Antibody Fv design against an ATP synthase delta/epsilon domain

An arginine in a loop of the target is the most distinctive residue of this site, lying beside an aspartate and near strands that carry phenylalanines and lysines. The target is the ATP synthase F1 complex delta/epsilon subunit N-terminal domain-containing protein from Katanobacteria, and the binder is an antibody Fv. All structures and binding outcomes here are computed, and none has been measured.

Target sequence: MLNTIPKDIKLFLNMQSQDRVFHKGGVETVTGLNDKGEFDILPQHANFISLVRNYIIIDKGLKTEKKFAIAKGILRTTKNRVDIFLD

Starting design: VH: QVQLVQSGAEVKKPGASVKVSCKASGYDFDGYEIHWVRQAPGQGLEWMGRINPLAGLTKYAPRLQDRVTMTRDTSTSTVYMELSSLRSEDTAVYYCARSTVVEDITGPNEFYWGQGTTVTVSS VL: DVVMTQSPLSLPVTLGQPASISCKSSQSVQLTPNFYLLNWFQQRPGQSPRRLIYKASDRDSGVPDRFSGSGSGTDFTLKISRVEAEDVGVYYCMQDLHSPATFGQGTRLEIK

The two are predicted to dock like this:
């Protein structure tokens, strides 16, 4: 299963507020929380827009994992790009 | 080891400008914010603003936003704070400080201060 | 601007005795449940400040466990369980949720 993930396909994450950058660069996964629960964004994900609350996790379960506490924001995906705009 | 080394003391006349540098070493310059905080003689700490070196994105204290500019040079890992139209009440020690974004809860973080730069404004 | 009010402003303490410093914010500094953007700094005479506590209660790296932070909402406390001679200095609380970030007035701790 793990051997089938293309090495050259990653997400590009831009996560910022109006005056602060939280992350800008390649990541393996993005995990967020909305009113329906926790969700994961993987490479080659379909277009998706969601509110996010409480936390964002980058590379959940990997050595490169990062966690952010957030109040609320908007997550938007297109192809292999994730944009998160925090309030 | 993380170091923030600031430029030397400055003596200025009212109406002039001062530009203080803060050279960072020992860490990934783009990964952390730099804050500027000043302290007038015998007084407490005043936050002036912050800069994110990765994007050059800034936030300034409203009291100072007309007079303060923060920039960075990624090739030298250096942040600059320029304060214009100096007044005698701008006499202070100016500190740069490195911090993770406060929302990052991945693990323990550290907060490092530069040694401070004394700016004296006198006629 | 969020006003951070510290008390007392001057705190003489006997060596080995506890010390307690209060910080009250004019607005909530809570980002999410149980996550407060409230810091405590120590400034020893002639030195740059040093962070002691972040998130209201988390000790920064290398900070002795005799320092502890607590509080919620708008009321926060820094405690030193047993004051040592090296603890002399000025202590500041700071919030970084609301722009601009603001500091308390400072509490000068001295050994009596």
């Amino acid at each position: 299963m793990l051997n089938t993930i293309p090495k050259d396909i990653k997400l590009f994450l831009n996560m910022q507020s109006q005056d602060r950058v939280f992350h800008k660069g390649g990541v393996e996964t993005v995990t967020g929380l909305n009113d329906k629960g926790e969700f994961d964004i993987l490479p080659q994900h379909a277009n998706f827009i969601s509110l996010v609350r409480n936390y964002i996790i980058i590379d959940k379960g990997l050595k490169t994992e990062k966690k952010f506490a957030i109040a609320k924001g908007i997550l938007r995906t297109t192809k292999n790009r994730v944009d998160i705009f925090l309030d | 080891q993380v170091q923030l080394v600031q430029s030397g003391a400055e003596v200025k006349k009212p109406g002039a400008s001062v530009k203080v540098s803060c050279k960072a070493s020992g860490y990934d310059f783009d990964g952390y914010e730099i804050h500027w905080v000043r302290q007038a003689p015998g007084q407490g700490l005043e936050w002036m603003g912050r800069i994110n070196p990765l994007a050059g994105l800034t936030k300034y204290a409203p009291r100072l936003q007309d007079r303060v500019t923060m920039t960075r040079d990624t090739s030298t890992s250096t942040v600059y704070m320029e304060l214009s139209s100096l007044r005698s009440e701008d006499t202070a020690v100016y500190y740069c400080a490195r911090s993770t974004v406060v929302e990052d809860i991945t693990g323990p973080n550290e907060f490092y201060w530069g040694q401070g730069t004394t700016v004296t404004v006198s006629s | 601007d969020v006003v951070m009010t510290q008390s007392p402003l001057s705190l003489p303490v006997t060596l080995g005795q506890p010390a307690s410093i209060s910080c009250k914010s004019s607005q909530s500094v809570q980002l999410t449940p149980n996550f407060y953007l409230l810091n405590w700094f120590q400034q020893r005479p002639g030195q740059s400040p040093r962070r002691l506590i972040y998130k209201a209660s988390d000790r920064d790296s290398g900070v002795p466990d005799r320092f502890s932070g607590s509080g919620s909402g708008t009321d926060f406390t820094l405690k030193i369980s047993r004051v040592e001679a090296e603890d002399v200095g000025v202590y500041y609380c700071m919030q970084d949720l609301h722009s601009p970030a603001t500091f308390g007035q400072g509490t000068r701790l001295e050994i009596k």

Binder residues are marked heavy or light, and all others belong to the target. Numbering runs sequentially along each chain and follows no antibody scheme. In the starting model, heavy CDR-H3 lies along the target strand from K66 to A69, heavy E33 and R50 form salt bridges with target R20 and D19 respectively, and light CDR-L1 covers N54 and A69 to A71. Each variant is made from the best design so far and compared with it.

Variant 1. The changes are heavy D104Y + light T32V. The aspartate rests against target F68, and the threonine against N54. Grafting the pair onto the starting design leaves its predicted grip on the target about the same. Heavy Y104 reaches K66 as well as F68, while light V32 only brushes N54 and A69 to A71. Heavy V101 loses R20 and F68, and heavy T106 loses K66, so gains and losses may cancel. Neither change is kept.

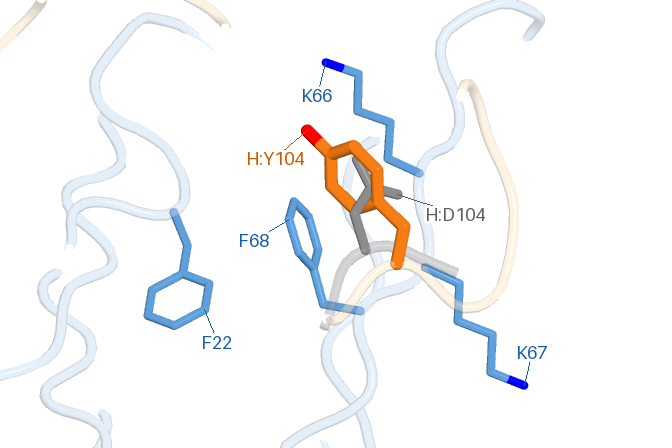
Heavy D104Y near target K66 and F68, with the old side chain in gray, the new one in orange and target residues in blue. Here and below, any dashes link polar atoms that lie close in one sampled model; the discussion ignores those that don't recur across predictions.

Variant 2. Heavy V101F+E103Y alters CDR-H3. The valine touches target R20, F22 and F68. The glutamate forms a salt bridge with R20, touches F22 and A69, and shares a backbone hydrogen bond with A69. By the prediction, this is a large gain for binding. Heavy F101 keeps the valine's partners, and heavy Y103 lies against R20 and F22 with the backbone bond intact, although heavy E33 no longer rests against R20. Aromatic rings probably suit the target's phenylalanines and the flat guanidinium of its arginine well enough to outweigh the lost salt bridge. The credit cannot be divided, and both changes are carried forward.

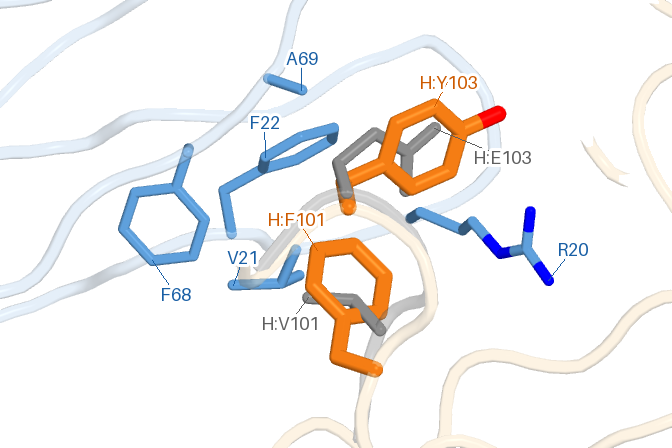
Heavy V101F+E103Y with target R20, F22, F68 and A69.

Variant 3. Heavy N52Y replaces a CDR-H2 asparagine that now only grazes target V21. With this change, the complex is predicted to form about as readily. The tyrosine sits more fully against V21, and heavy T106 gains a backbone-to-backbone hydrogen bond with K67. These added contacts bring no evident benefit, and the asparagine stays.

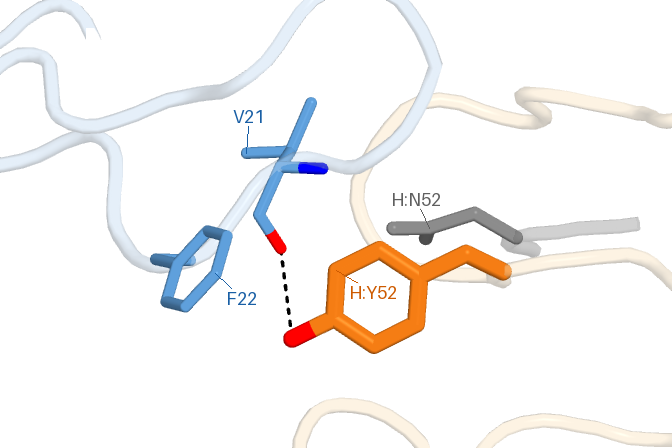
Heavy N52Y beside target V21 and F22.

Variant 4. Heavy V102P+D104M replaces a valine that skims target R20 and the aspartate against F68. The computed consequence for complex formation is a large loss. Heavy P102 meets R20 and F22, heavy M104 meets K66 and F68, and CDR-H2 gains contact with V21 and K24. However, heavy F101 and Y103 both lose R20, and heavy T106 loses K66. The loop appears to settle less favorably, though this pair alone cannot show which change is responsible. The variant is dropped.

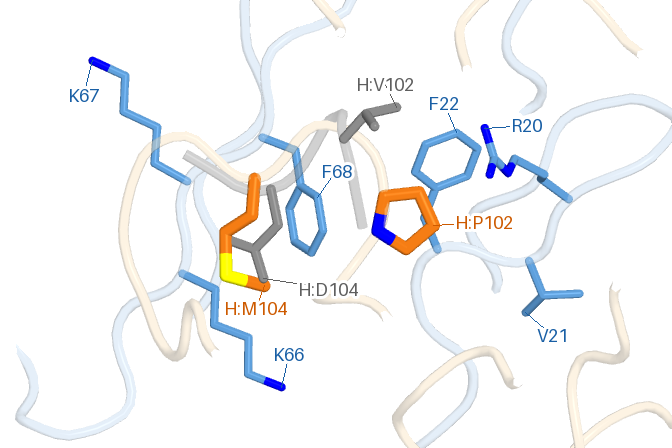
Heavy V102P+D104M with target R20, F22, K66 and F68.

Variant 5. Heavy D104M is made alone, again replacing the aspartate against target F68. Under this change, predicted affinity falls sharply. The methionine still touches F68, but heavy F101 loses R20 and heavy T106 loses K66, while heavy E33 and L54 pick up target R20 and K24 respectively. A short acidic side chain may seat the loop better near the target's lysines. The methionine is not kept, and it could by itself account for the result of variant 4.

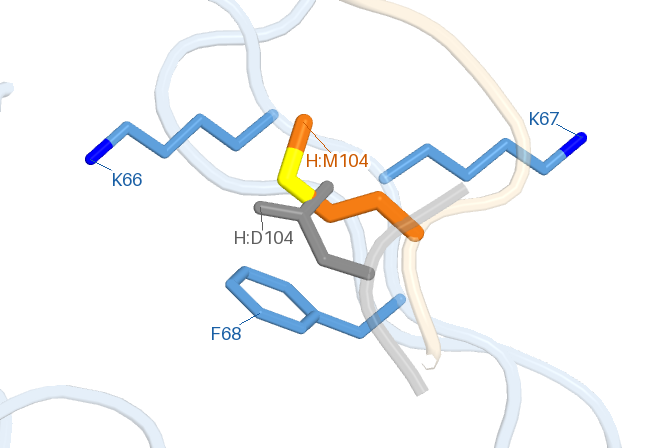
Heavy D104M beside target K66, K67 and F68.

Variant 6. Heavy F101Y+D104E adds a hydroxyl to the ring that touches target R20, F22 and F68, and lengthens the acid against F68. Calculations indicate that the pair disfavors complex formation. Heavy Y101 only grazes F22 and K66, while heavy E104 contacts K66 and F68. Neighboring residues gain some contact, but heavy Y103 loses R20 and heavy I105 loses F68 and A69. The fit seems tight enough for even conservative changes to disturb it, and neither is kept.

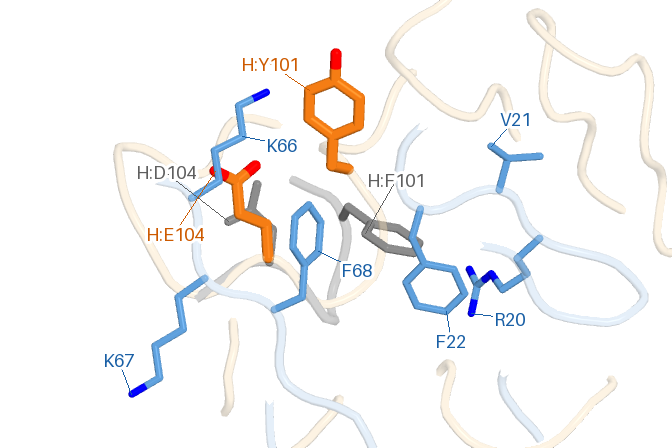
Heavy F101Y+D104E with target R20, F22, K66 and F68.

Variant 7. In heavy N52D + light T32I, both old residues make only glancing contact, the asparagine with target V21 and the threonine with N54, I70 and A71. Adding the pair to the best design so far improves its modelled grip. Heavy D52 still only grazes V21, whereas light I32 settles against N54. The larger side chain may fill the edge of the interface, and the added negative charge may suit a site rich in basic residues, but neither effect is isolated. Both changes are carried forward.

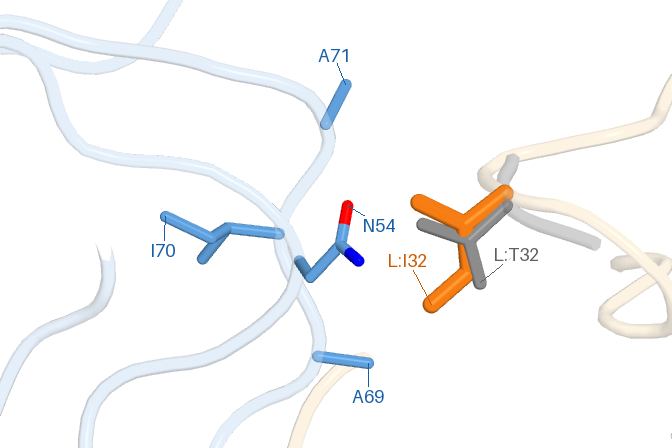
Light T32I with target N54, A69, I70 and A71.

Variant 8. The changes are heavy Y103V + light D96W. The tyrosine now hydrogen-bonds to target R20, lies against R20 and F22, and holds the backbone bond to A69. The aspartate, in CDR-L3, forms a salt bridge with R20. As modelled, the pair is a loss for binding. Heavy V103 keeps F22 and the backbone bond but misses R20, and light W96 finds no lasting contact. Heavy F101 also loses F68, and light L31 loses I70 and A71. Stripping partners from R20 is a likely cause, and the variant is dropped.

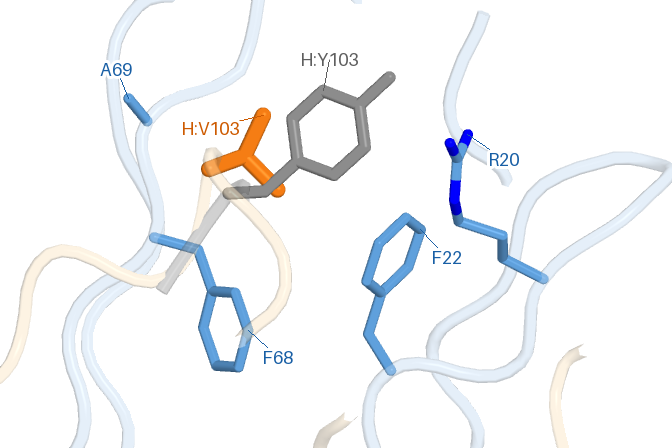
Heavy Y103V with target R20, F22, F68 and A69.

Variant 9. Heavy D104Y is made alone, at an aspartate that now forms a salt bridge with target K66 besides touching F68. After the change, the complex is expected to form less readily. The tyrosine lies against K66 and F68 without the charge pairing, and heavy T106 loses K66. New contacts elsewhere with R20, V21 and A69 do not compensate. The same change was part of the neutral variant 1, perhaps tolerated there because the starting design had no such salt bridge to lose. The aspartate stays.

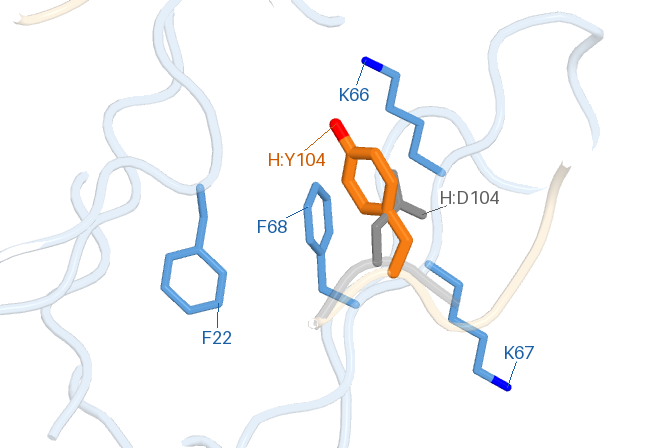
Heavy D104Y with target F22, K66, K67 and F68.

Variant 10. Heavy I105W + light D96E enlarges both side chains. The isoleucine lies across target K67, F68 and A69 with a backbone hydrogen bond to K67, and the aspartate pairs with R20. Under these changes, computed affinity goes down. Heavy W105 keeps K67, A69 and the backbone bond and reaches Y55, but both it and heavy D104 lose F68. Light E96 has no stable contact despite its unchanged charge. Side-chain size may matter at either position, and neither change is kept.

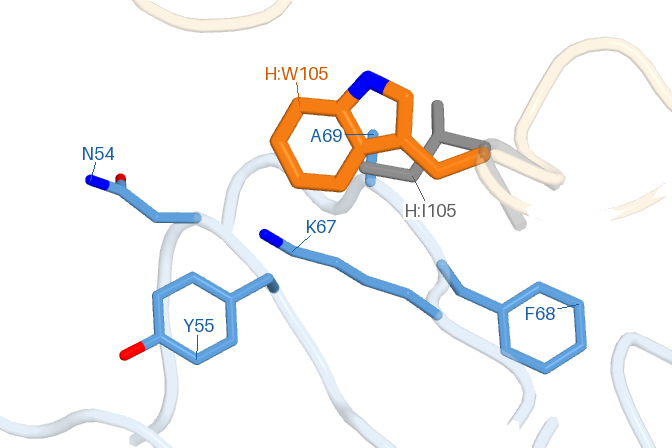
Heavy I105W with target Y55, K67, F68 and A69.

Variant 11. Heavy F101L+V102W replaces the ring against target R20, F22 and F68 and the valine that skims R20. The calculations indicate that this strongly disfavors complex formation. Heavy L101 makes no persistent contact, and heavy W102 only brushes R20 and A69. An aromatic ring one position along apparently cannot stand in for the phenylalanine. The variant is dropped.

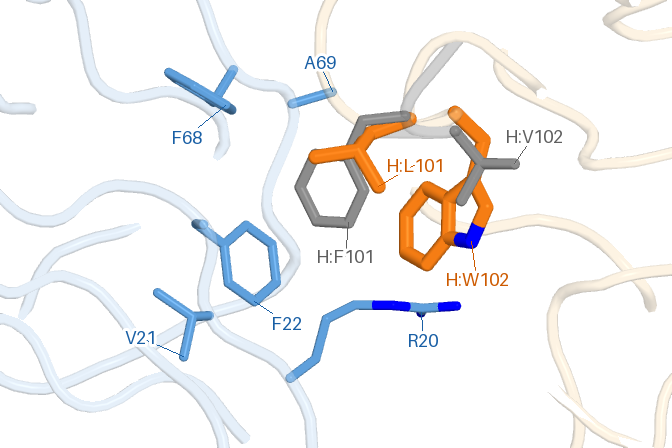
Heavy F101L+V102W with target R20, F22, F68 and A69.

Variant 12. Heavy I105D puts an acid in place of the isoleucine that covers target K67, F68 and A69 and bonds to the K67 backbone. Introducing it into the best design so far greatly loosens the predicted grip. The modelling cannot place this variant on the target with confidence, so its contacts are unknown. A charged group probably suits this largely nonpolar patch poorly, even with K67 nearby. The isoleucine stays.

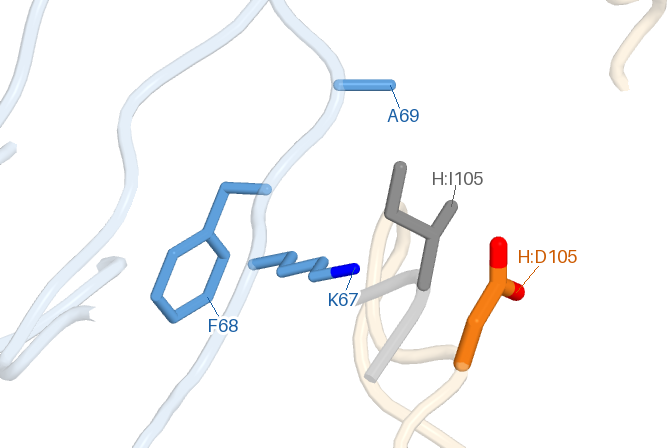
Heavy I105D laid onto the earlier design's pose, with target K67, F68 and A69.

Variant 13. Heavy F101I + light D96G replaces the ring that touches target R20, F22 and F68 and the acid paired with R20. On the model's reading, this is a large loss for binding. Heavy I101 merely grazes R20 and V21, and light G96 holds no contact. The missing ring and the missing salt bridge could each contribute, and neither change is kept.

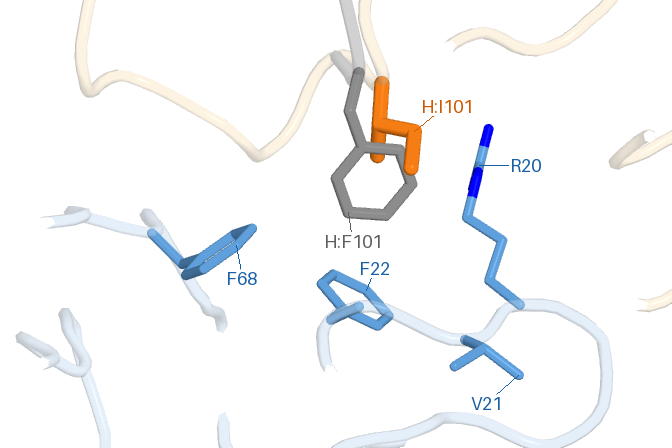
Heavy F101I with target R20, V21, F22 and F68.

Variant 14. Heavy L54E+F101Y changes a CDR-H2 leucine with no regular target contact, along with the phenylalanine against R20, F22 and F68. With both changes, the complex is predicted to form far less readily. Heavy E54 likewise finds no partner, and heavy Y101 is left just brushing V21. As in variant 6, the hydroxyl may keep the ring from its seat, though an effect of the new charge cannot be excluded. The variant is dropped.

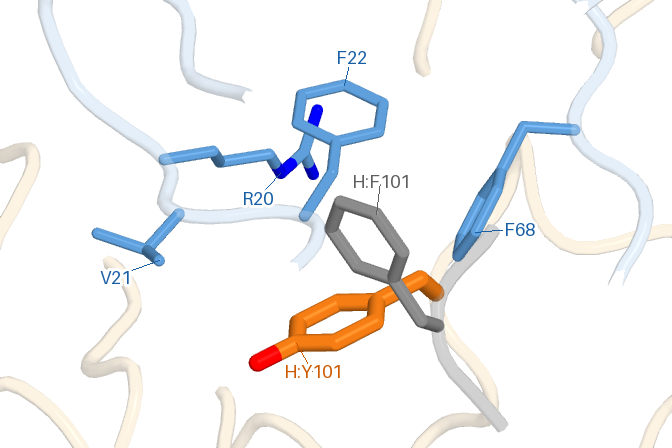
Heavy F101Y with target R20, V21, F22 and F68.

Variant 15. Heavy F101Y+D104E is now made on the design from variant 7, where the phenylalanine touches target R20, F22 and F68 and the aspartate touches F68 and pairs with K66. The predicted effect on complex formation is a large loss. Heavy Y101 shifts to V21 and hydrogen-bonds to its backbone, while heavy E104 keeps F68 without the salt bridge. Despite some gains elsewhere, heavy Y103 again loses R20, and heavy I105 loses F68 and A69. The new hydrogen bond seems a poor trade for the loop's fit, and neither change is kept.

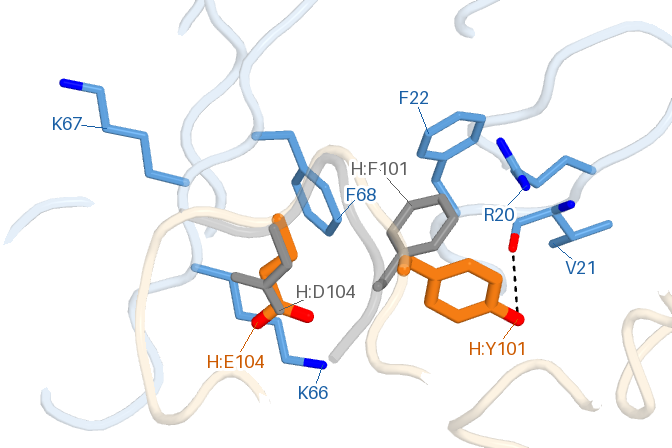
Heavy F101Y+D104E with target R20, V21, F22, K66 and F68.

Variant 16. Heavy F101I alone replaces the ring against target R20, F22 and F68 with a branched aliphatic side chain. Under this change, expected affinity drops steeply. The isoleucine retains only F22, and gains by heavy E33, D52 and K59 along the target's D19 to V21 loop do not make up for it. This isolates the position and suggests that hydrophobicity is not enough without the ring's reach and flat shape. The phenylalanine stays.

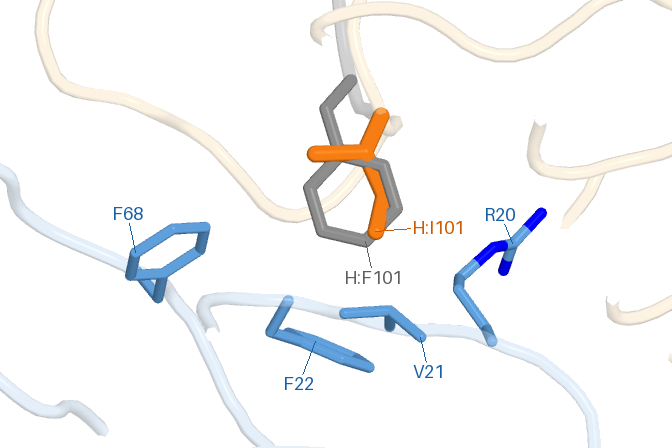
Heavy F101I beside target R20, V21, F22 and F68.

Variant 17. Heavy V102P is made alone, at the valine that skims target R20. The calculations indicate that it favors complex formation. The proline touches R20 just as lightly, so contacts do not explain the gain. It may stiffen the backbone between heavy F101 and Y103 in a suitable shape. The result also supports the methionine as the source of the loss in variant 4. The proline is carried forward.

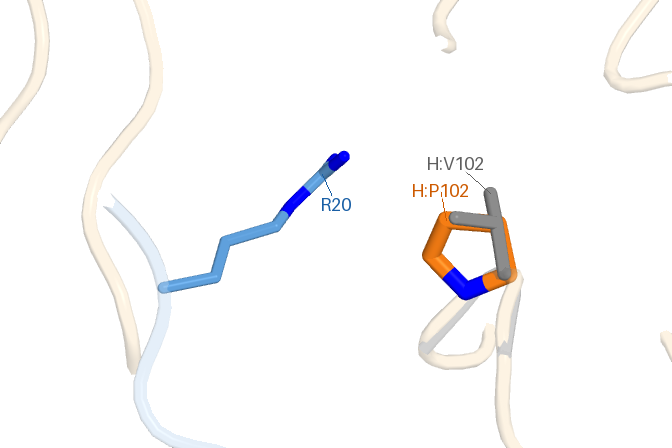
Heavy V102P beside target R20.

The best design overall is variant 17, which carries heavy N52D+V101F+V102P+E103Y + light T32I. It is predicted to bind far better than the starting design, and its interface is modelled with confidence.

Final design: VH: QVQLVQSGAEVKKPGASVKVSCKASGYDFDGYEIHWVRQAPGQGLEWMGRIDPLAGLTKYAPRLQDRVTMTRDTSTSTVYMELSSLRSEDTAVYYCARSTFPYDITGPNEFYWGQGTTVTVSS VL: DVVMTQSPLSLPVTLGQPASISCKSSQSVQLIPNFYLLNWFQQRPGQSPRRLIYKASDRDSGVPDRFSGSGSGTDFTLKISRVEAEDVGVYYCMQDLHSPATFGQGTRLEIK

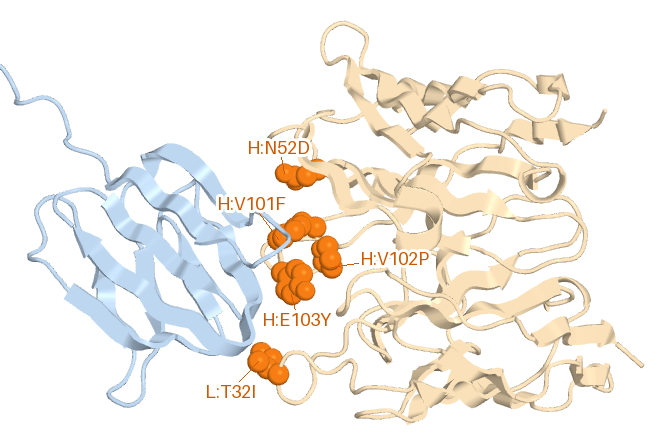
The whole final complex, with the target in pale blue, the binder in pale orange and the side chains that differ from the start as orange spheres.

The predictions favor a binder that surrounds target R20 with aromatic rings and acids. Heavy F101 spans R20, F22 and F68, heavy Y103 covers R20 and F22, and heavy E33 and light D96 supply salt bridges to R20. Heavy R50 and light S99 give target D19 a basic and a polar partner. Along the strand, the predictions favor backbone hydrogen bonds from CDR-H3 to K67 and A69, a short acid at heavy 104 and a medium-sized hydrophobic side chain at heavy 105, with proline preferred at heavy 102. Nonpolar light L31, I32 and F35 cover the edge formed by target N54 and A69 to A71.

The clearest things to avoid, each shown by a single change, are isoleucine at heavy 101, methionine or tyrosine at heavy 104 once the rings are in place, and aspartate at heavy 105. Paired changes also argue, less directly, against tyrosine or leucine at heavy 101, valine at heavy 103, tryptophan at heavy 102 or 105, and replacing light D96.